Student: The target is the transcriptional regulator MraZ: MFLGEYQHVLDAKGRLSLPVKYRAEMTGKLVVAKGLGECLYVYSAEEYRAFIRRLMEQDDFDPRFRQVRRFFTSGAIETELDSAGRISLPANLREHAHLEKEVAVIGNGNRIELWDAARWAAYNGETAERIEDVARELAELGIL

The starting binder is an 85-residue minibinder: GRLEALIAELDAIARKEGTEAAEAGADDQGIDDLQFRLQKELSDKADEIKEEEPELDKDDADDAVLDAWDEMKAFIMDQYEEHNQ

Predicted starting complex, target first:
Amino acid sequence: MFLGEYQHVLDAKGRLSLPVKYRAEMTGKLVVAKGLGECLYVYSAEEYRAFIRRLMEQDDFDPRFRQVRRFFTSGAIETELDSAGRISLPANLREHAHLEKEVAVIGNGNRIELWDAARWAAYNGETAERIEDVARELAELGIL
Amino acid sequence: GRLEALIAELDAIARKEGTEAAEAGADDQGIDDLQFRLQKELSDKADEIKEEEPELDKDDADDAVLDAWDEMKAFIMDQYEEHNQ
């Protein structure tokens, strides 16, 4: 379970430290994938397989799930933390999320999200203004 | 030069503040905040030096900064881990 918000610096080799608290839950292989909304998703390999399996179970019912699955899998890399607790982010993933130097590292339950720090701040500002309406819409649909 | 002086300055700060944070019982957030602040300062000031000294080999400068930060980070984490034993 990943909770909270941290800031870290992307180095000249494209490496990013994970928060100390998250490293204990990322002891094996992990997957970095393009996220929706100009961010990156980081999963343990186990959680990533569960995520992809859920998409695969829907493929026969709606081809949009197959399209979404291809989006997440074709850009993803499998990697490990180095001995200093860093992940290496290839250029194409950094470009997708517009990562330059300051990175917001966000817990999102079963995954970590990586955002450009300024873009994350803007996103939170917009969320604060809209969250009551969004929650109402989901409640009206019986989802929330 | 200026880059070597910056690295020496930040290394001294990392050793002092890393030891102080560990002795004060800093938690995971405190160590992450310390690392973020020092890495950002090193990176920002090194970028300024690279802009102001165009004859400086930028790849060699990047390598020096990366190596220096690796050592500073390792020291901070060693202090933190010793205190949490």
């Amino acid at each position: 379970m990943f909770l909270g918000e941290y800031q870290h610096v992307l180095d000249a080799k494209g490496r990013l430290s994970l928060p100390v608290k998250y490293r204990a839950e990322m002891t094996g292989k992990l997957v970095v994938a393009k996220g929706l909304g100009e961010c990156l998703y980081v999963y343990s390999a186990e959680e990533y397989r569960a995520f992809i399996r859920r998409l695969m179970e829907q493929d026969d019912f709606d081809p949009r799930f197959r399209q979404v699955r291809r989006f997440f899998t074709s850009g993803a890399i499998e990697t490990e933390l180095d001995s200093a607790g860093r992940i290496s982010l290839p250029a194409n993933l950094r470009e997708h999320a517009h990562l330059e130097k300051e990175v917001a590292v966000i817990g999102n339950g079963n995954r970590i999200e990586l955002w450009d720090a300024a873009r994350w701040a803007a996103y939170n500002g917009e969320t604060a203004e809209r969250i009551e309406d969004v929650a109402r819409e989901l409640a009206e649909l019986g989802i929330l | 030069g200026r880059l070597e002086a910056l690295i020496a300055e930040l290394d001294a700060i990392a050793r002092k503040e890393g030891t102080e944070a560990a002795e004060a019982g800093a938690d995971d957030q405190g160590i992450d905040d310390l690392q973020f602040r020092l890495q950002k300062e090193l990176s920002d000031k090194a970028d300024e030096i690279k802009e102001e000294e165009p004859e400086l080999d930028k790849d060699d400068a990047d390598d020096a900064v990366l190596d220096a930060w690796d050592e500073m980070k390792a020291f901070i984490m060693d202090q933190y881990e010793e205190h949490n034993q």

Where do they meet?

Tutor: The binder's second helix runs past target residues Tyr6 to Val9, Pro19, Val20, Lys101 and Glu102. Its third helix faces the target's Asp11–Lys13 loop, Ser17, Arg15 and Arg86. All structures and outcomes here are computed predictions, untested by experiment. Each variant changes the best binder so far, called the template, and is compared with it.

Student: What does arginine in place of Gln29 do?

Tutor: Gln29, in the second helix, rests against the target's Tyr6. The variant ranks better and becomes the template. Arginine keeps that contact and hydrogen-bonds to the backbone of target Glu5, probably thanks to its long reach and donor-rich tip.

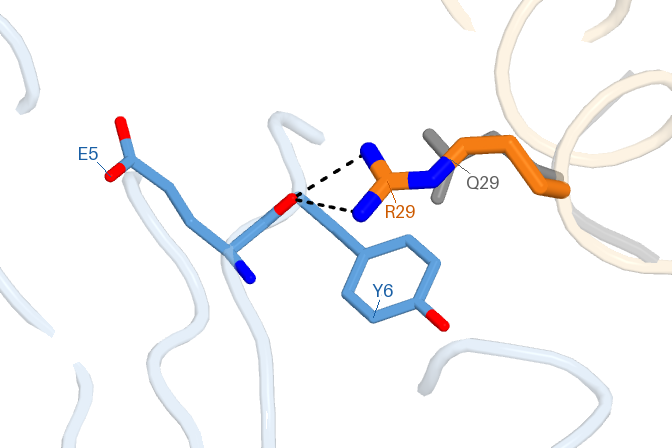
Arginine in place of Gln29 near Glu5 and Tyr6, with the old side chain gray, the new one orange and target residues blue. These views use one predicted model apiece and draw its polar contacts as dashes; the text follows the consensus of the predictions, so the two can differ.

Student: And glutamate in place of Asp28, methionine in place of Asp62 and lysine in place of Tyr80?

Tutor: Asp28 touches the target's Val20 and Lys21, while in the third helix Asp62 touches Ala12 and Tyr80 touches Val20. This ranks far worse. The binder cannot be placed reliably, so the cause is unresolved.

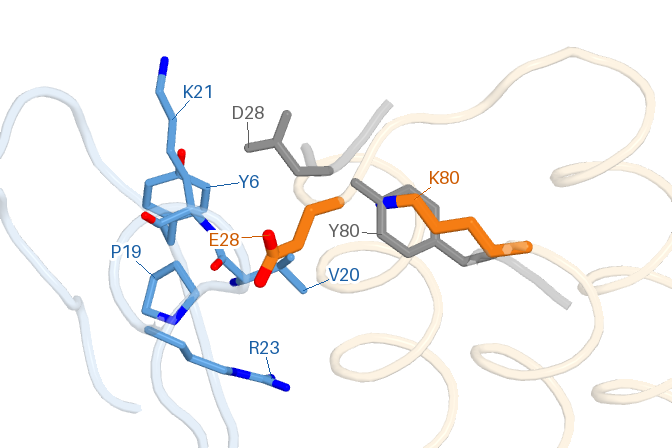
Glutamate in place of Asp28 and lysine in place of Tyr80, overlaid on the template's pose near target Val20 and Lys21.

Student: How about asparagine in place of both Asp32 and Asp44, with proline in place of Leu66?

Tutor: Asp32 nestles among the target's Tyr6, His8, Pro19 and Val20, hydrogen-bonding to Val20's backbone. Asp44 forms a salt bridge with target Lys101, and Leu66 lies against target Asp11 and Lys13. A much weaker binder is expected. Asn32 adds a hydrogen bond to His8, but Asn44 reduces the salt bridge to a hydrogen bond and Pro66 loses Lys13. Proline may also distort the third helix.

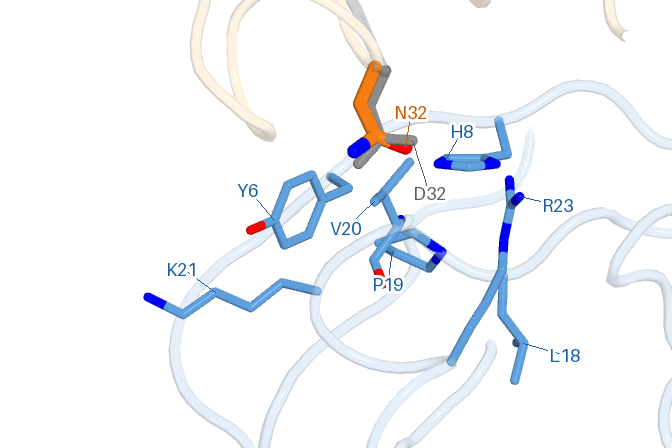
Asparagine in place of Asp32 among target Tyr6, His8, Pro19 and Val20.

Student: Suppose we put asparagine in place of Arg29, arginine in place of Lys40 and phenylalanine in place of Leu66?

Tutor: Arg29 holds the target's Glu5 and Tyr6, Lys40 pairs with its Glu102, and Leu66 meets its loop. By the score, the variant is far inferior. Its position on the target is too uncertain to blame any one change.

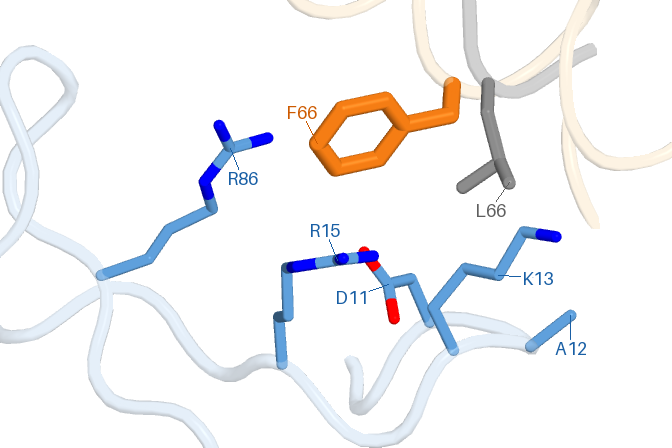
Phenylalanine in place of Leu66 beside target Asp11, Ala12 and Lys13.

Student: What about leucine in place of Phe36, phenylalanine in place of Gln39 and tyrosine in place of Asp44?

Tutor: Phe36 covers the target's Gln7, His8, Val9 and Glu102, Gln39 touches Val9, and Asp44 pairs with Lys101. Together they rank much worse. Leu36 loses Val9 and Glu102, and Tyr44 gives up the salt bridge. Phe39 reaches target Asp11 and Tyr44 hydrogen-bonds to Glu102, but these gains apparently cannot compensate.

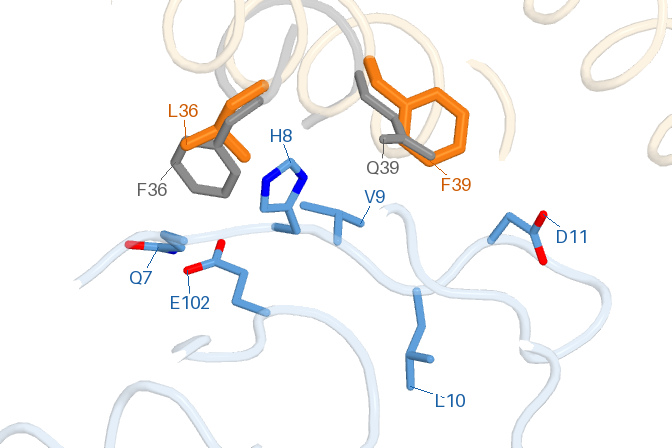
Leucine in place of Phe36 and phenylalanine in place of Gln39 along target Gln7 to Asp11.

Student: And tyrosine in place of Ser43?

Tutor: Ser43, in the second helix, hydrogen-bonds to the target's Lys101. The prediction is a weaker binder. The ring lies against target Val9 and Asp11 instead, suggesting that added bulk is a poor trade for that bond.

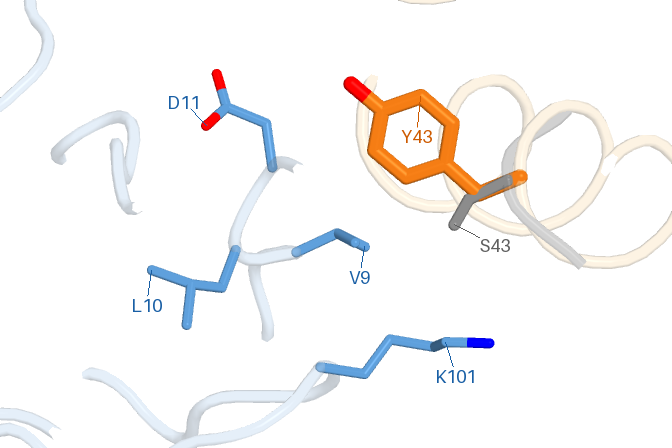
Tyrosine in place of Ser43 near target Val9, Asp11 and Lys101.

Student: What happens with methionine in place of Arg29?

Tutor: Arg29 bonds to the target's Glu5 backbone and leans on Tyr6. Methionine ranks worse. It only grazes Tyr6 and cannot donate the hydrogen bond, so length without a polar tip seems insufficient.

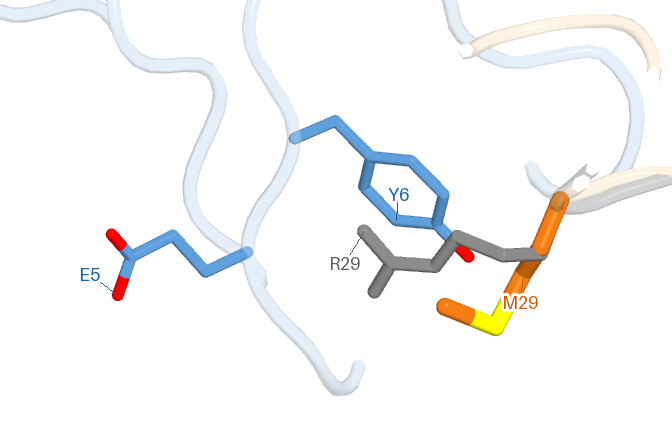
Methionine in place of Arg29 beside target Glu5 and Tyr6.

Student: What if asparagine in place of Asp32 is the only change?

Tutor: Asp32 sits among the target's Tyr6, His8, Pro19 and Val20. The variant is inferior by the score. Asn32 keeps Tyr6 and Pro19 but loses His8 and Val20, including the backbone bond. That bond survived in the earlier asparagine variant, so the missing negative charge, near target Lys21 and Arg23, may matter too.

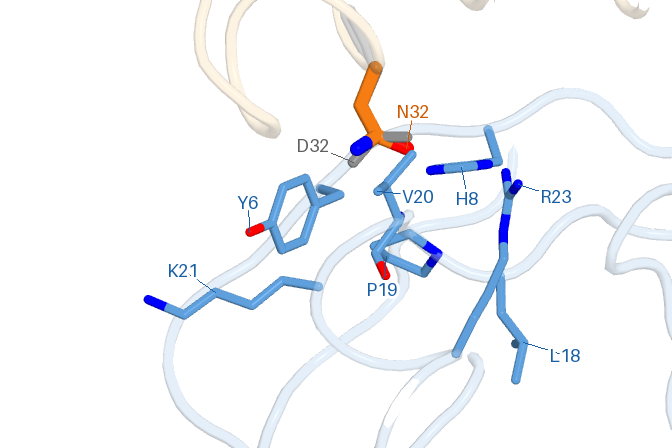
Asparagine in place of Asp32 near target His8, Pro19, Val20 and Arg23.

Student: And glutamate in place of Asp62?

Tutor: Asp62 touches the target's Ala12. The ranking is essentially unchanged, and the template stays. Glutamate just brushes Ala12, so this contact probably contributes little.

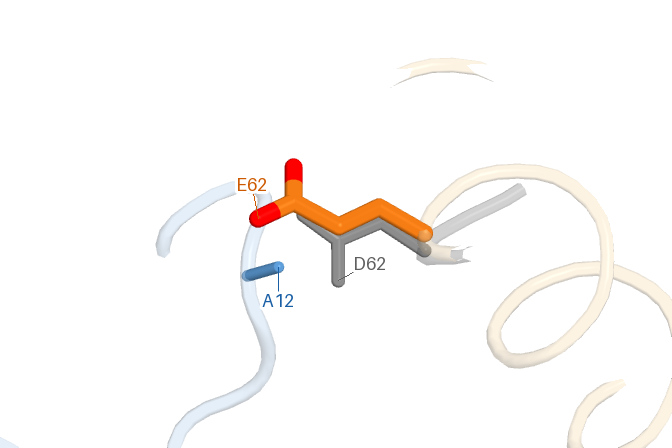
Glutamate in place of Asp62 beside target Ala12.

Student: How does asparagine in place of Arg29 fare with glycine in place of Asp32 and lysine in place of Asp70?

Tutor: Arg29 and Asp32 both bond to the target's backbone, and Asp70, in the third helix, pairs with target Arg86. The variant is expected to bind far more weakly. No dependable pose emerges. Shortened side chains and a positive charge facing arginine are plausible, inseparable causes.

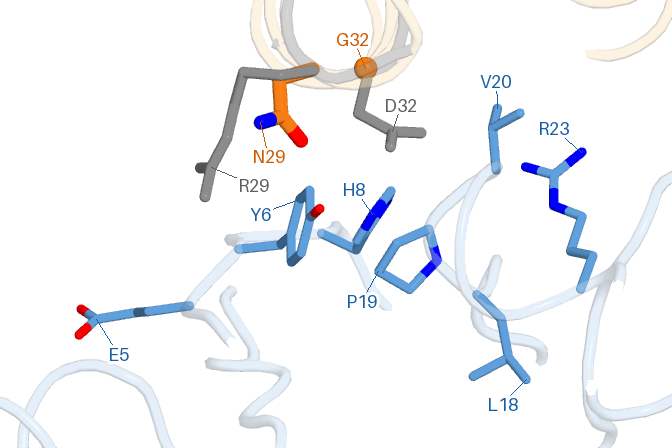
Glycine in place of Asp32 and asparagine in place of Arg29, overlaid on the template's pose near target Glu5, Tyr6 and Val20.

Student: What about tyrosine in place of Phe36?

Tutor: Phe36 spans the target's Gln7 to Val9 and reaches Glu102. The variant ranks about level, so the template is kept. Tyrosine preserves the strand contacts and hydrogen-bonds to Glu102, while binder Lys40 loses its salt bridge there. The two effects may cancel.

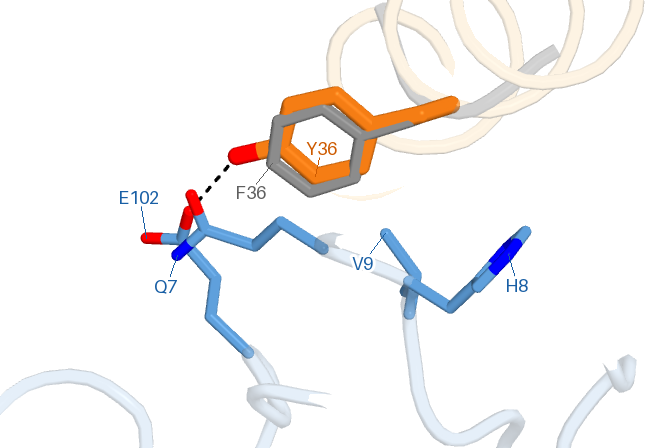
Tyrosine in place of Phe36 against target Gln7, His8, Val9 and Glu102.

Student: And leucine in place of Asp28?

Tutor: Asp28, in the second helix, touches the target's Val20 and Lys21. Leucine is inferior by the score. It retains only Val20, and an acid probably suits the neighboring lysine better, though contacts shift elsewhere too.

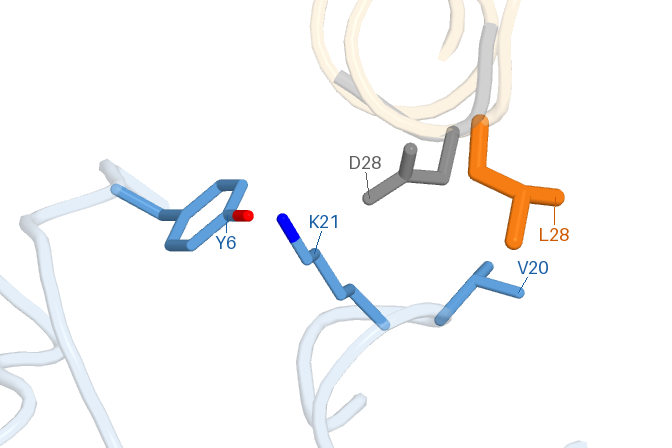
Leucine in place of Asp28 near target Val20 and Lys21.

Student: Consider isoleucine in place of Asp32, glutamate in place of Ser43 and tyrosine in place of Leu66.

Tutor: Asp32 bonds to the target's Val20 backbone, Ser43 bonds to its Lys101, and Leu66 meets its Asp11 and Lys13. The combination ranks far worse. The model finds no trustworthy placement, leaving no contacts to explain why.

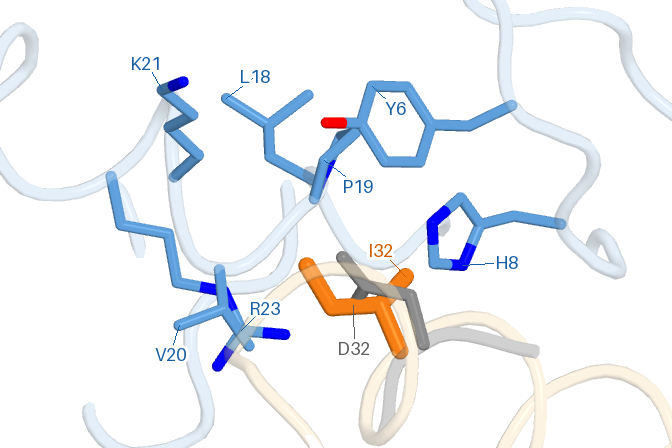
Isoleucine in place of Asp32, overlaid on the template's pose near target His8, Pro19 and Val20.

Student: What of tyrosine in place of Phe36, aspartate in place of Leu66 and glutamate in place of Lys73?

Tutor: Phe36 covers the target's Gln7 to Val9, and Leu66 touches its loop. Lys73, in the third helix, hydrogen-bonds to target Ser17 and touches Ala84, but sits near the like-charged Arg23. This is expected to be a stronger binder, and all three changes enter the template.

Tyr36 again bonds to Glu102 as Lys40's salt bridge disappears. Asp66 hydrogen-bonds to the backbone of target Ala12 and Lys13, despite the acidic Asp11 nearby, and binder Asp67 gains a salt bridge with Lys13. Glu73 keeps the Ser17 bond without the repulsion. Since Tyr36 alone was neutral, the gain probably involves Asp66, Glu73 or both.

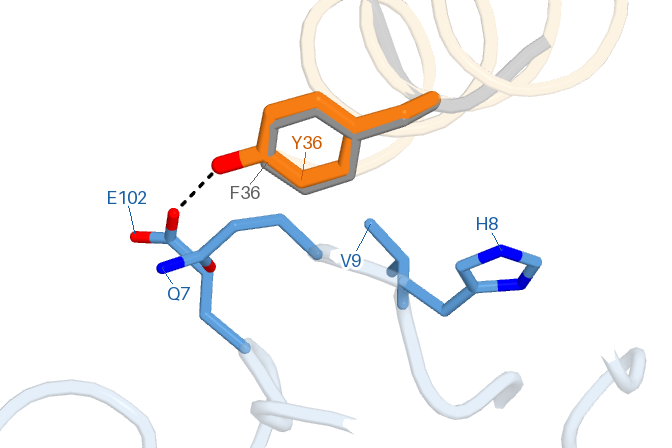
Tyrosine in place of Phe36 beside target Gln7 to Val9 and Glu102.

Student: And tyrosine in place of Asp66?

Tutor: Asp66 grips the backbone of the target's Ala12 and Lys13. The variant is far inferior by the score. Tyrosine still touches the loop and bonds to target Arg15, but the backbone bonds vanish, as does Asp67's salt bridge. Although new salt bridges form elsewhere, the loop seems to prefer a compact hydrogen-bond acceptor.

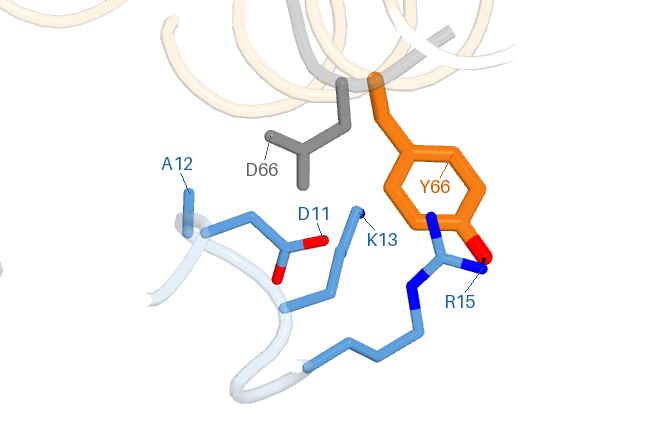
Tyrosine in place of Asp66 near target Asp11, Ala12, Lys13 and Arg15.

Student: How about asparagine in place of Asp32, valine in place of Asp63 and phenylalanine in place of Asp67?

Tutor: Asp32 bonds to the target's Val20 backbone. In the third helix, Asp63 skims target Lys13 and Asp67 pairs with it. This ranks much worse. Asn32 keeps the backbone bond and adds one to His8, but neither Val63 nor Phe67 holds a lasting target contact. Removing acids from around Lys13 probably compounds the cost of Asn32.

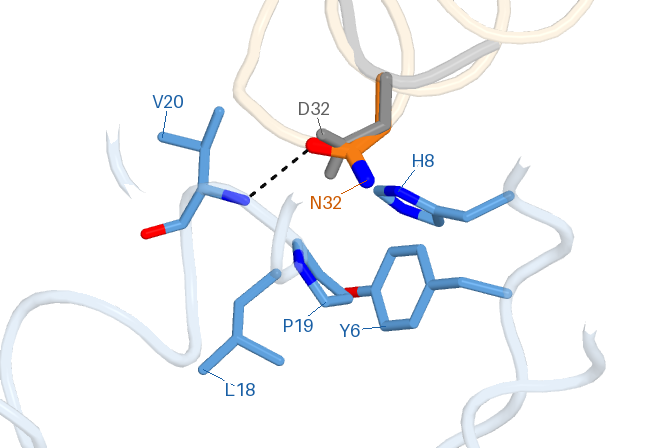
Asparagine in place of Asp32 beside target Tyr6, His8, Pro19 and Val20.

Student: Which design comes out best overall?

Tutor: The one carrying Arg29, Tyr36, Asp66 and Glu73. It ranks far better than the start, with a confidently predicted interface: GRLEALIAELDAIARKEGTEAAEAGADDRGIDDLQYRLQKELSDKADEIKEEEPELDKDDADDAVDDAWDEMEAFIMDQYEEHNQ

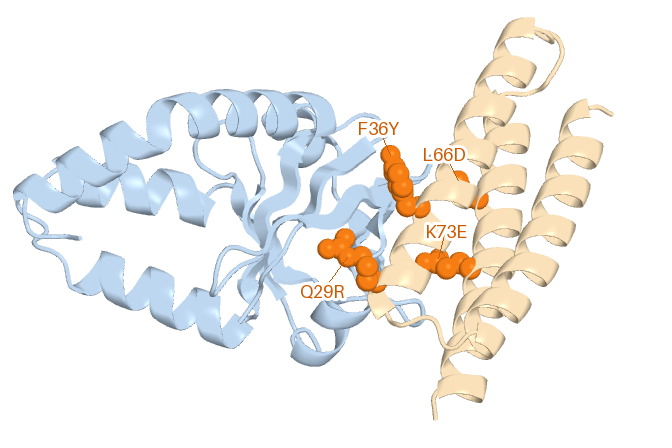
The final complex, with the target pale blue, the binder pale orange and side chains that differ from the start as orange spheres.

Student: So what does this target want from a binder?

Tutor: On the second helix, the predictions favor arginine at 29 for the target's Glu5 backbone, aspartates at 28 and 32 beside its Val20, and phenylalanine or tyrosine at 36 over Gln7 to Val9. Target Lys101 is well served by a small polar residue at 43 and acids at 44 and 47.

On the third helix, they favor aspartate at 66 for the target's loop backbone, within an acidic face: Asp67 for Lys13, Asp70 for Arg15 and Arg86, and Glu73 for Ser17. Support for those three, and for Asp44, comes from combined changes and contacts, while Asp47 was never varied. Position 62 accepts either acid.

The predictions argue against neutralizing Asp28 or Asp32, putting methionine at 29, or trading the hydrogen bonds at 43 and 66 for bulky rings.